# Fitting a nanobody to a DUF5655 surface

A proline in a surface loop stands out at this binding site, with a leucine, a tyrosine and an arginine from the starting nanobody gathered around its ring. It belongs to the target, a DUF5655 domain-containing protein from Xanthomonadaceae. Beside the loop lies a helical surface where small alanines sit among charged residues and a tyrosine.

Target sequence: MPPVWICPDCGRTFNRANVRHSCGTGDRAAMLANKPANLVALYEELERTAKAYGDIEIVAKDRYALFRTTRIFADVVFMKDVLRLALQLDRVVEHPLFFKTVQDPRGRVQQVAKLHDLAELRAIEPYLRQAHRYATT

Starting nanobody: QWQLVESGGGLVQAGGSLRLSCTASGFTKRPSLTGWYRQTAGNEREWVAFIDNDGHASYADSVKGRFTISRDNAKNTVYLQMNSLKPEDTAVYYCAAYVRRGGKKNIYWGQGTPVTVSS

Structure prediction before any mutation:
């Protein structure tokens, strides 16, 4: 039987020791450690807002986080001086903070915004709630 | 061109109320996110409140429960009802409209309306 190896760094399980993989793609602390303080504060508020809607899973990578229930409803990318927030919705929303819309053949709509500060987060928050609702129903 | 005109500022005693108005003119399309900022001398403009086309209102923590933002689309006007005013609410209040033009987000500002709250 091949030995089970648990990577001491990321905790993933493999059937061979020292398998090359995308190790260190992280935990929340590693994602935040090298980001500007203002973007970390904004991300923490976004995270807290989303967690208040109910049980969610957040998968943290080096530069981005995925927010999900049974499906991904939001993804957040740390950019140079903004957070890029993509929301999975069931409709197109005309809003000045959304700069990009992606529709797929299944009728799902991705609305993408760049958030600079708390004011913009608060302005977009109703659509984050709608994305969470859409992903739970 | 876009023009935002504020009115309704003035001098009021602590505990009093004022209603600010922001009227938009010269537009081909109504701004879909409009709000208020305020500024004291030597400081950055501070966000106060937003309202969007879906009627969603949001507020800075410092004004929540005391200020109410609303919209009258027939008059192209956004209102800020300021109740239970405190001396720390003294500032120049600016209307701001977020508009996307040519794929770029732009913020348009009014000239400002001063509010003084005396103790």
């Amino acid at each position: 039987m091949p030995p089970v190896w648990i990577c001491p760094d990321c905790g993933r399980t493999f059937n061979r020791a020292n398998v090359r993989h995308s190790c260190g793609t992280g935990d929340r602390a590693a994602m935040l450690a090298n980001k500007p303080a203002n973007l970390v504060a904004l991300y923490e508020e976004l995270e807290r807002t989303a967690k208040a809607y109910g049980d969610i899973e957040i998968v943290a990578k080096d530069r981005y986080a995925l927010f999900r229930t049974t499906r991904i409803f939001a993804d957040v990318v740390f950019m140079k001086d903004v957070l890029r927030l993509a929301l999975q919705l069931d409709r197109v929303v005309e809003h000045p903070l959304f700069f990009k819309t992606v529709q797929d053949p299944r009728g799902r709509v991705q609305q993408v915004a760049k958030l600079h500060d708390l004011a913009e987060l608060r302005a977009i928050e109703p659509y984050l709630r709608q994305a969470h609702r859409y992903a739970t129903t | 061109q876009w023009q935002l005109v504020e009115s309704g500022g003035g001098l009021v005693q602590a505990g009093g109320s004022l209603r600010l108005s922001c009227t938009a003119s010269g537009f081909t399309k109504r701004p879909s996110l409009t709000g208020w900022y305020r500024q004291t001398a030597g400081n950055e403009r501070e966000w106060v409140a937003f309202i969007d086309n879906d009627g969603h209102a949001s507020y800075a923590d410092s004004v929540k429960g005391r200020f109410t933002i609303s919209r009258d689309n027939a008059k192209n006007t956004v209102y800020l009802q300021m109740n239970s005013l405190k001396p720390e609410d003294t500032a120049v209040y600016y209307c701001a409209a977020y508009v996307r033009r040519g794929g770029k987000k732009n913020i348009y500002w009014g000239q400002g309306t001063p509010v003084t709250v005396s103790s």

All structures and outcomes here are computed, not measured, with binding effects predicted from modelled interfaces. Each trial makes one or two swaps in the parent sequence, meaning the best design so far. Residues are numbered sequentially along each chain, not by an antibody scheme.

## Trial 1

Two swaps fall in the binder's CDR2: phenylalanine 50 to valine and serine 58 to aspartate. Phe50 rests on target Ala119 and Ala123, and Ser58 lies against target Arg122. The variant ranks far lower and cannot be placed reliably on the target. Valine may be too short to cover the alanines, but the effects of the two swaps cannot be separated.

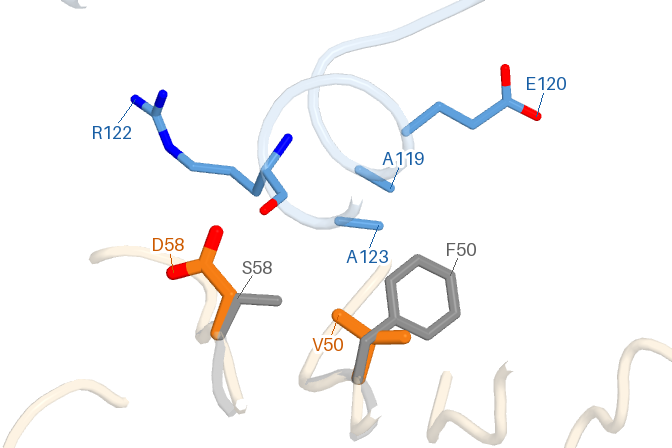
Phenylalanine 50 to valine and serine 58 to aspartate are overlaid on the parent's pose near target Ala119, Arg122 and Ala123, with old side chains gray, new ones orange and target residues blue. Only one of the repeated predictions is pictured each time, with dashes for its possible hydrogen bonds; the discussion ignores those that don't recur across predictions.

## Trial 2

This trial changes alanine 57 to threonine in CDR2 and asparagine 106 to tyrosine in CDR3. Neither original residue touches the target consistently. The pair is superior by the score, and both swaps enter the parent sequence. The new side chains also lack any lasting contact, so the interface does not explain the gain.

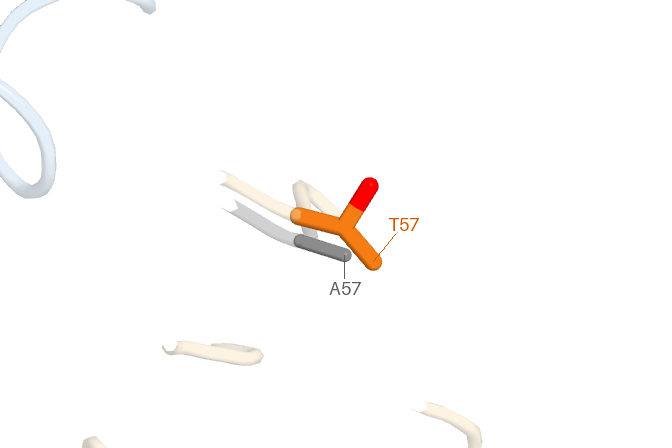
Alanine 57 to threonine is shown, with no target residue near enough to draw.

## Trial 3

Binder Asp54, in CDR2, forms a salt bridge with target Arg91 and a hydrogen bond with target Tyr127. Changing aspartate 54 to serine is predicted to weaken binding, so aspartate stays. Ser54 only grazes Tyr127 and the salt bridge is gone, which suggests that negative charge matters here.

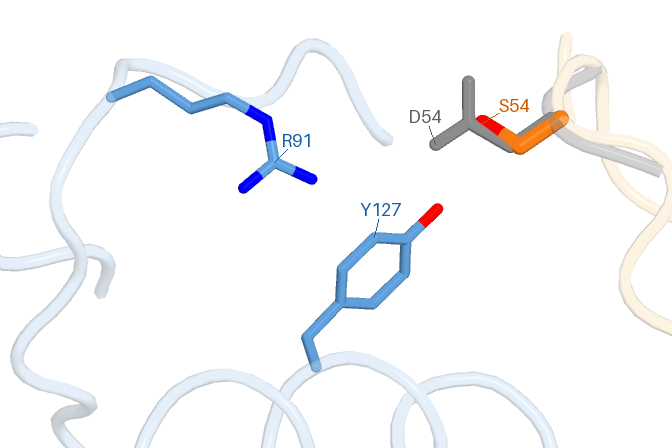
Aspartate 54 to serine appears beside target Arg91 and Tyr127.

## Trial 4

In CDR3, the swap of lysine 105 to tyrosine replaces a residue that pairs with target Glu120. It is computed to be highly unfavorable, and no dependable complex emerges. A neutral ring cannot form the salt bridge, and its bulk may also fit poorly.

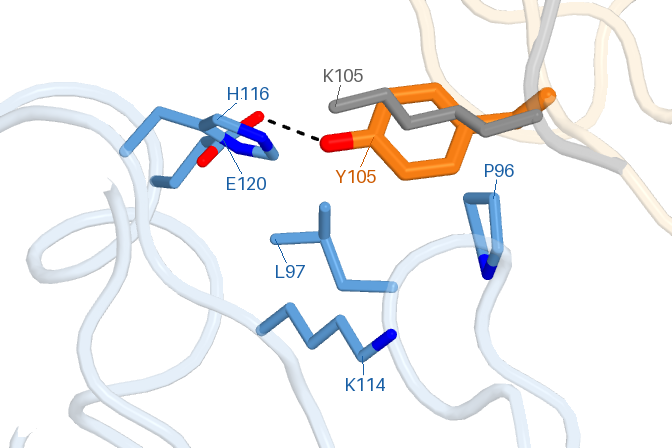
Lysine 105 to tyrosine is drawn with target residues including His116 and Glu120.

## Trial 5

The swaps are phenylalanine 50 to isoleucine and serine 58 to valine, at the CDR2 positions facing target Ala119, Ala123 and Arg122. This design is far inferior by the score, and its placement is uncertain. As in trial 1, losing the broad aromatic ring could be responsible, but so could the change at position 58.

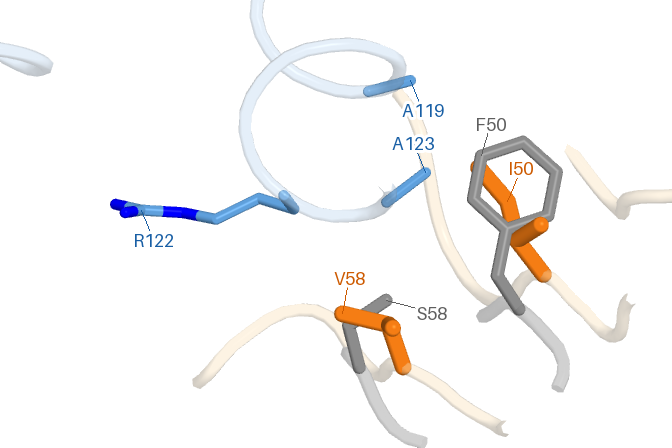
Phenylalanine 50 to isoleucine and serine 58 to valine are seen with target Ala119, Arg122 and Ala123.

## Trial 6

Binder Tyr98, in CDR3, sits against the target's loop proline, Pro96. Changing tyrosine 98 to phenylalanine is predicted to weaken binding sharply, leaving no trustworthy arrangement of the two chains. Only a hydroxyl group is removed, and the contact with Pro96 does not explain why that costs so much.

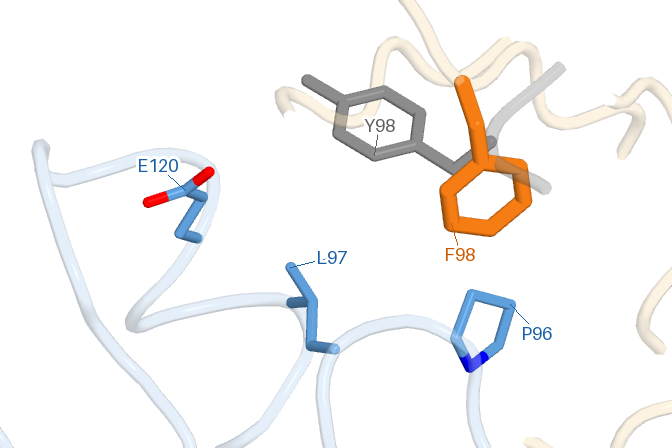
Tyrosine 98 to phenylalanine appears near target Pro96, Leu97 and Glu120.

## Trial 7

The swap of aspartate 54 to glutamate lengthens the CDR2 side chain that meets target Arg91 and Tyr127. The variant ranks higher and becomes the parent sequence. Glu54 keeps the salt bridge to Arg91 and lies against Tyr127 instead of hydrogen bonding to it. The extra methylene probably lets it touch the ring while keeping its charge near the arginine.

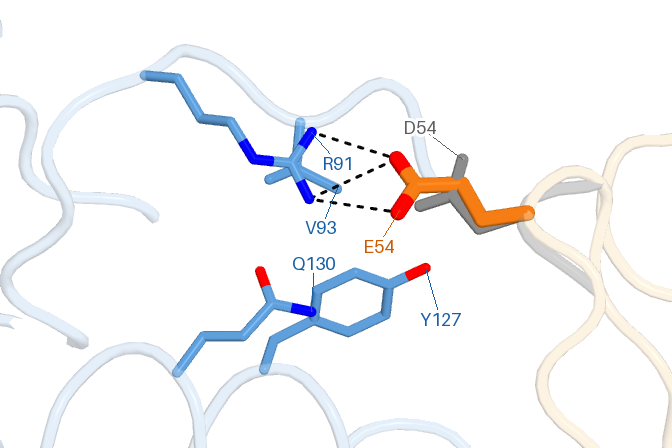
Aspartate 54 to glutamate is shown among target Arg91, Val93, Tyr127 and Gln130.

## Trial 8

In CDR1, binder Ser32 brushes target Glu94, His95 and Pro96. Changing serine 32 to glycine is computed to be favorable, and the swap is carried forward. Gly32 only skims His95 and Pro96, but binder Leu33 and Asp52 now settle against His95. Removing the side chain may give these neighbors room to approach the target loop.

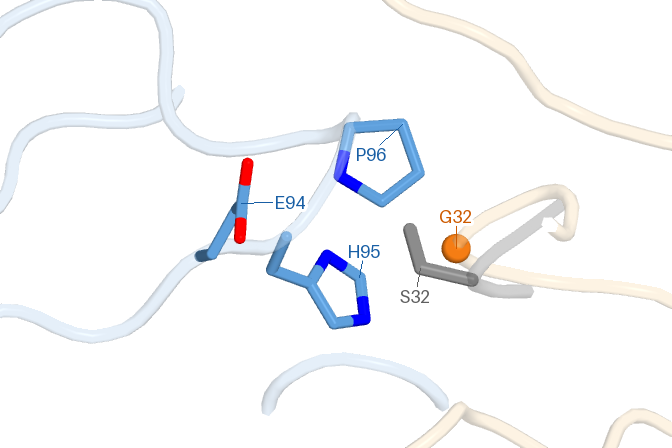
Serine 32 to glycine is drawn beside target Glu94, His95 and Pro96.

## Trial 9

This trial combines lysine 29 to valine in CDR1 with aspartate 52 to valine in CDR2. Lys29 forms a salt bridge with target Glu94, while Asp52 touches target His95 and hydrogen bonds to Tyr127. The variant ranks far lower, with no credible binding geometry. Valine can make neither polar interaction, so either loss, or both, could be the cause.

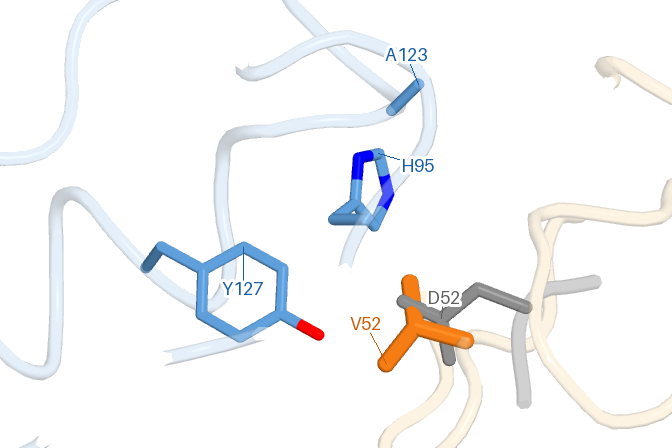
Aspartate 52 to valine appears with target His95, Ala123 and Tyr127.

## Trial 10

Next come glutamate 54 to arginine and tyrosine 98 to threonine. In the parent sequence, Glu54 meets target Arg91 and Tyr127, and Tyr98 covers target Pro96. The combination is computed to be strongly unfavorable, and the complex cannot be modelled with confidence. Arg54 would probably repel Arg91, and threonine offers the proline no ring, though each swap's share is unknown.

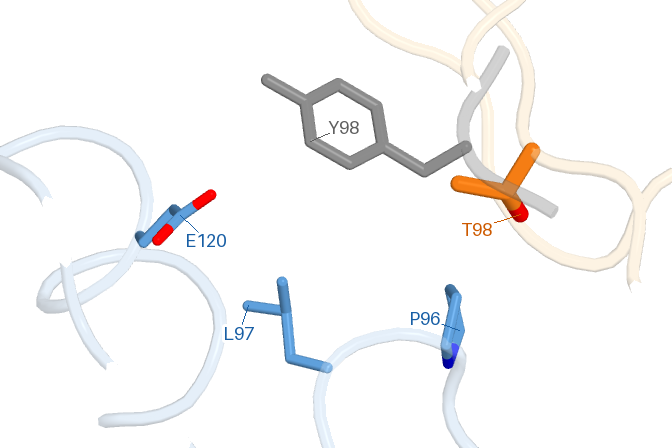
Tyrosine 98 to threonine is overlaid on the parent's pose near target Pro96, Leu97 and Glu120.

## Trial 11

Here lysine 29 to valine accompanies serine 58 to tyrosine, replacing the binder's partners for target Glu94 and Arg122, respectively. The result is far inferior by the score and has no well-defined position on the target. Trial 9 shares the loss of Lys29, which casts suspicion on that swap, but a bulky Tyr58 could also crowd the helix.

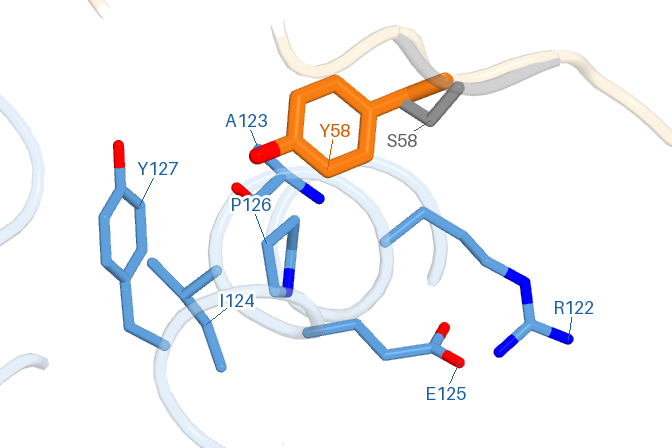
Serine 58 to tyrosine is overlaid on the parent's pose beside target Arg122 through Tyr127.

## Trial 12

The swaps are histidine 56 to proline in CDR2 and arginine 101 to glutamate in CDR3. His56 leans on target Pro126 and Tyr127, whereas Arg101 has no consistent partner. The design ranks lower and is not kept.

Pro56 touches only Pro126, and Glu101 finds no stable contact. Binder Asp52 trades its packing against target His95 for a hydrogen bond and now rests on Tyr127, while binder Leu33 leaves His95 and Glu54 leaves Tyr127. Proline's constrained backbone may be reshaping CDR2, though this trial alone cannot assign the cause.

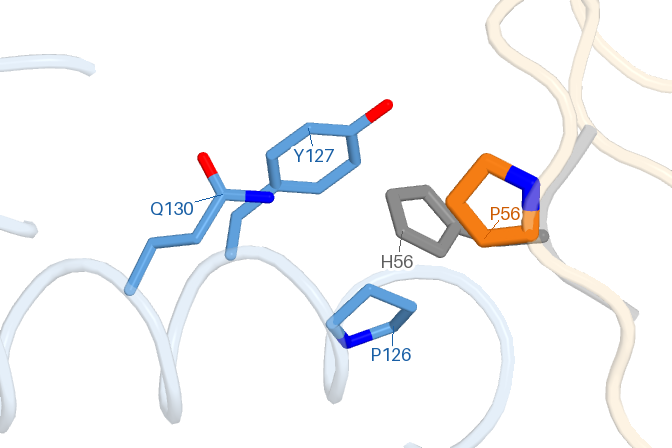
Histidine 56 to proline is shown with target Pro126, Tyr127 and Gln130.

## Trial 13

The swap of glycine 32 to tyrosine alters the CDR1 position that lightly touches target His95 and Pro96. It is predicted to weaken binding greatly, and no convincing interface forms. Glycine outranks serine and far outranks tyrosine, suggesting that space beside this loop is tight.

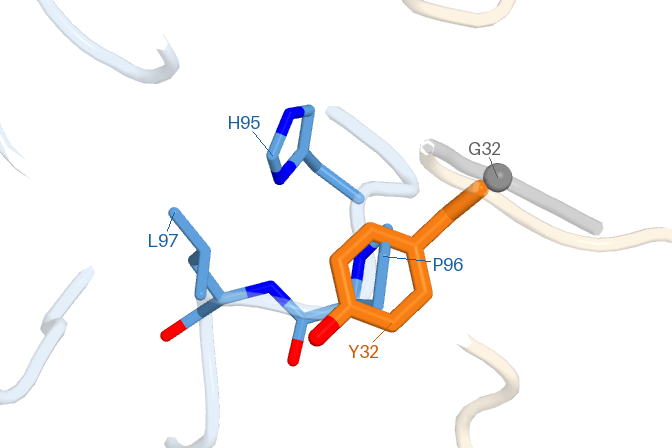
Glycine 32 to tyrosine is overlaid on the parent's pose near target His95, Pro96 and Leu97.

## Trial 14

Changing histidine 56 to tyrosine puts a different ring at the CDR2 position that contacts target Pro126 and Tyr127. The variant ranks about level with the parent sequence, which is retained. Tyr56 keeps that packing and adds a hydrogen bond to target Gln130. The new bond may do little more than replace bonds to water.

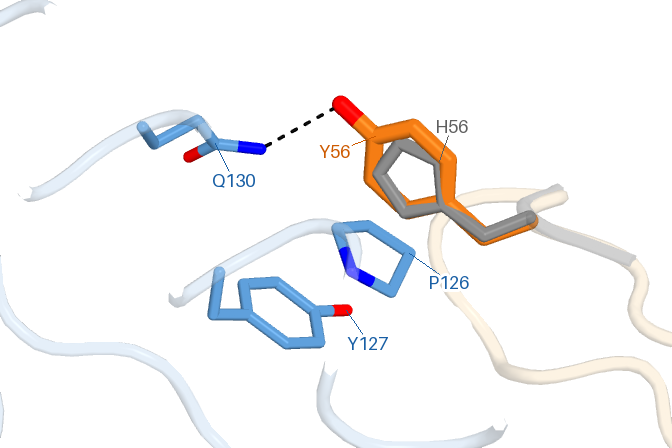
Histidine 56 to tyrosine appears beside target Pro126, Tyr127 and Gln130.

## Trial 15

Binder Arg100, in CDR3, hydrogen bonds to the backbone of target Pro96 and Phe98 and lies against these residues and Phe99. Changing arginine 100 to lysine is computed to be roughly neutral, so arginine stays. Lys100 still touches Pro96 and bonds to the Phe98 backbone, so a long, positively charged donor may be enough.

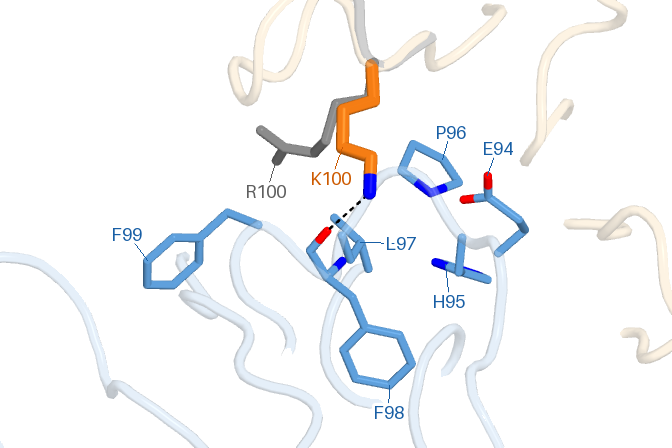
Arginine 100 to lysine is drawn along target Glu94 through Phe99.

## Trial 16

The swap of arginine 101 to glutamate is now made alone, at a CDR3 position with no persistent target contact. The ranking is essentially unchanged, and the parent sequence stands. Glu101 likewise has no regular partner. Since this charge reversal is tolerated, Pro56 is the likelier cause of the decline in trial 12.

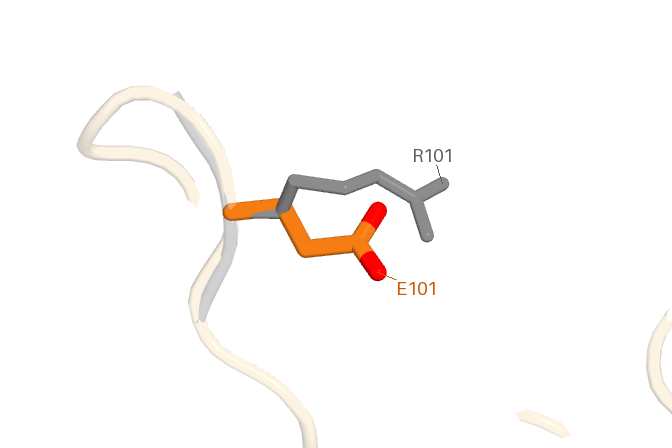
Arginine 101 to glutamate is shown, with no target residue in drawing range.

## The resulting design

The best design overall is the one from trial 8: QWQLVESGGGLVQAGGSLRLSCTASGFTKRPGLTGWYRQTAGNEREWVAFIDNEGHTSYADSVKGRFTISRDNAKNTVYLQMNSLKPEDTAVYYCAAYVRRGGKKYIYWGQGTPVTVSS

It carries serine 32 to glycine, aspartate 54 to glutamate, alanine 57 to threonine and asparagine 106 to tyrosine. It ranks far higher than the starting nanobody, and its interface is predicted with confidence.

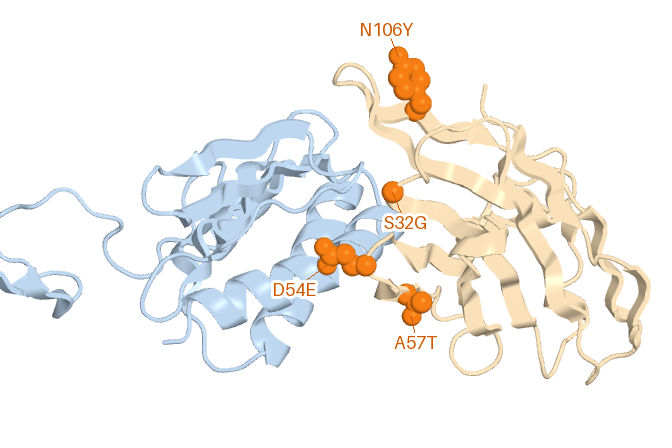
The whole final complex is shown with the target pale blue, the binder pale orange and the side chains that differ from the start as orange spheres.

## What this target wants from a binder

The predictions favor opposite charges facing the target's charged residues. Binder position 54 does best with an acid, preferably glutamate, against target Arg91, and position 105 with lysine against target Glu120. Binder Lys29 pairs with target Glu94 and binder Asp52 bonds to target Tyr127, though neither is tested alone.

At the target's Pro96 loop, the models prefer tyrosine at binder position 98, glycine at 32 beside the packing residue Leu33, and arginine or lysine at 100. On the helical surface, binder Trp47 and Phe50 cover the alanine patch, and histidine or tyrosine serves at 56. Keeping Phe50 and a small Ser58 looks prudent, on the evidence of paired swaps only. Thr57 and Tyr106 are favored together for unclear reasons. Binder Lys64 sits near the like-charged target Arg122, a possible liability that remains untested.

The predictions argue against bulk at binder position 32, losing the charge at 54 or 105, removing the hydroxyl at 98 and, probably, placing proline at 56.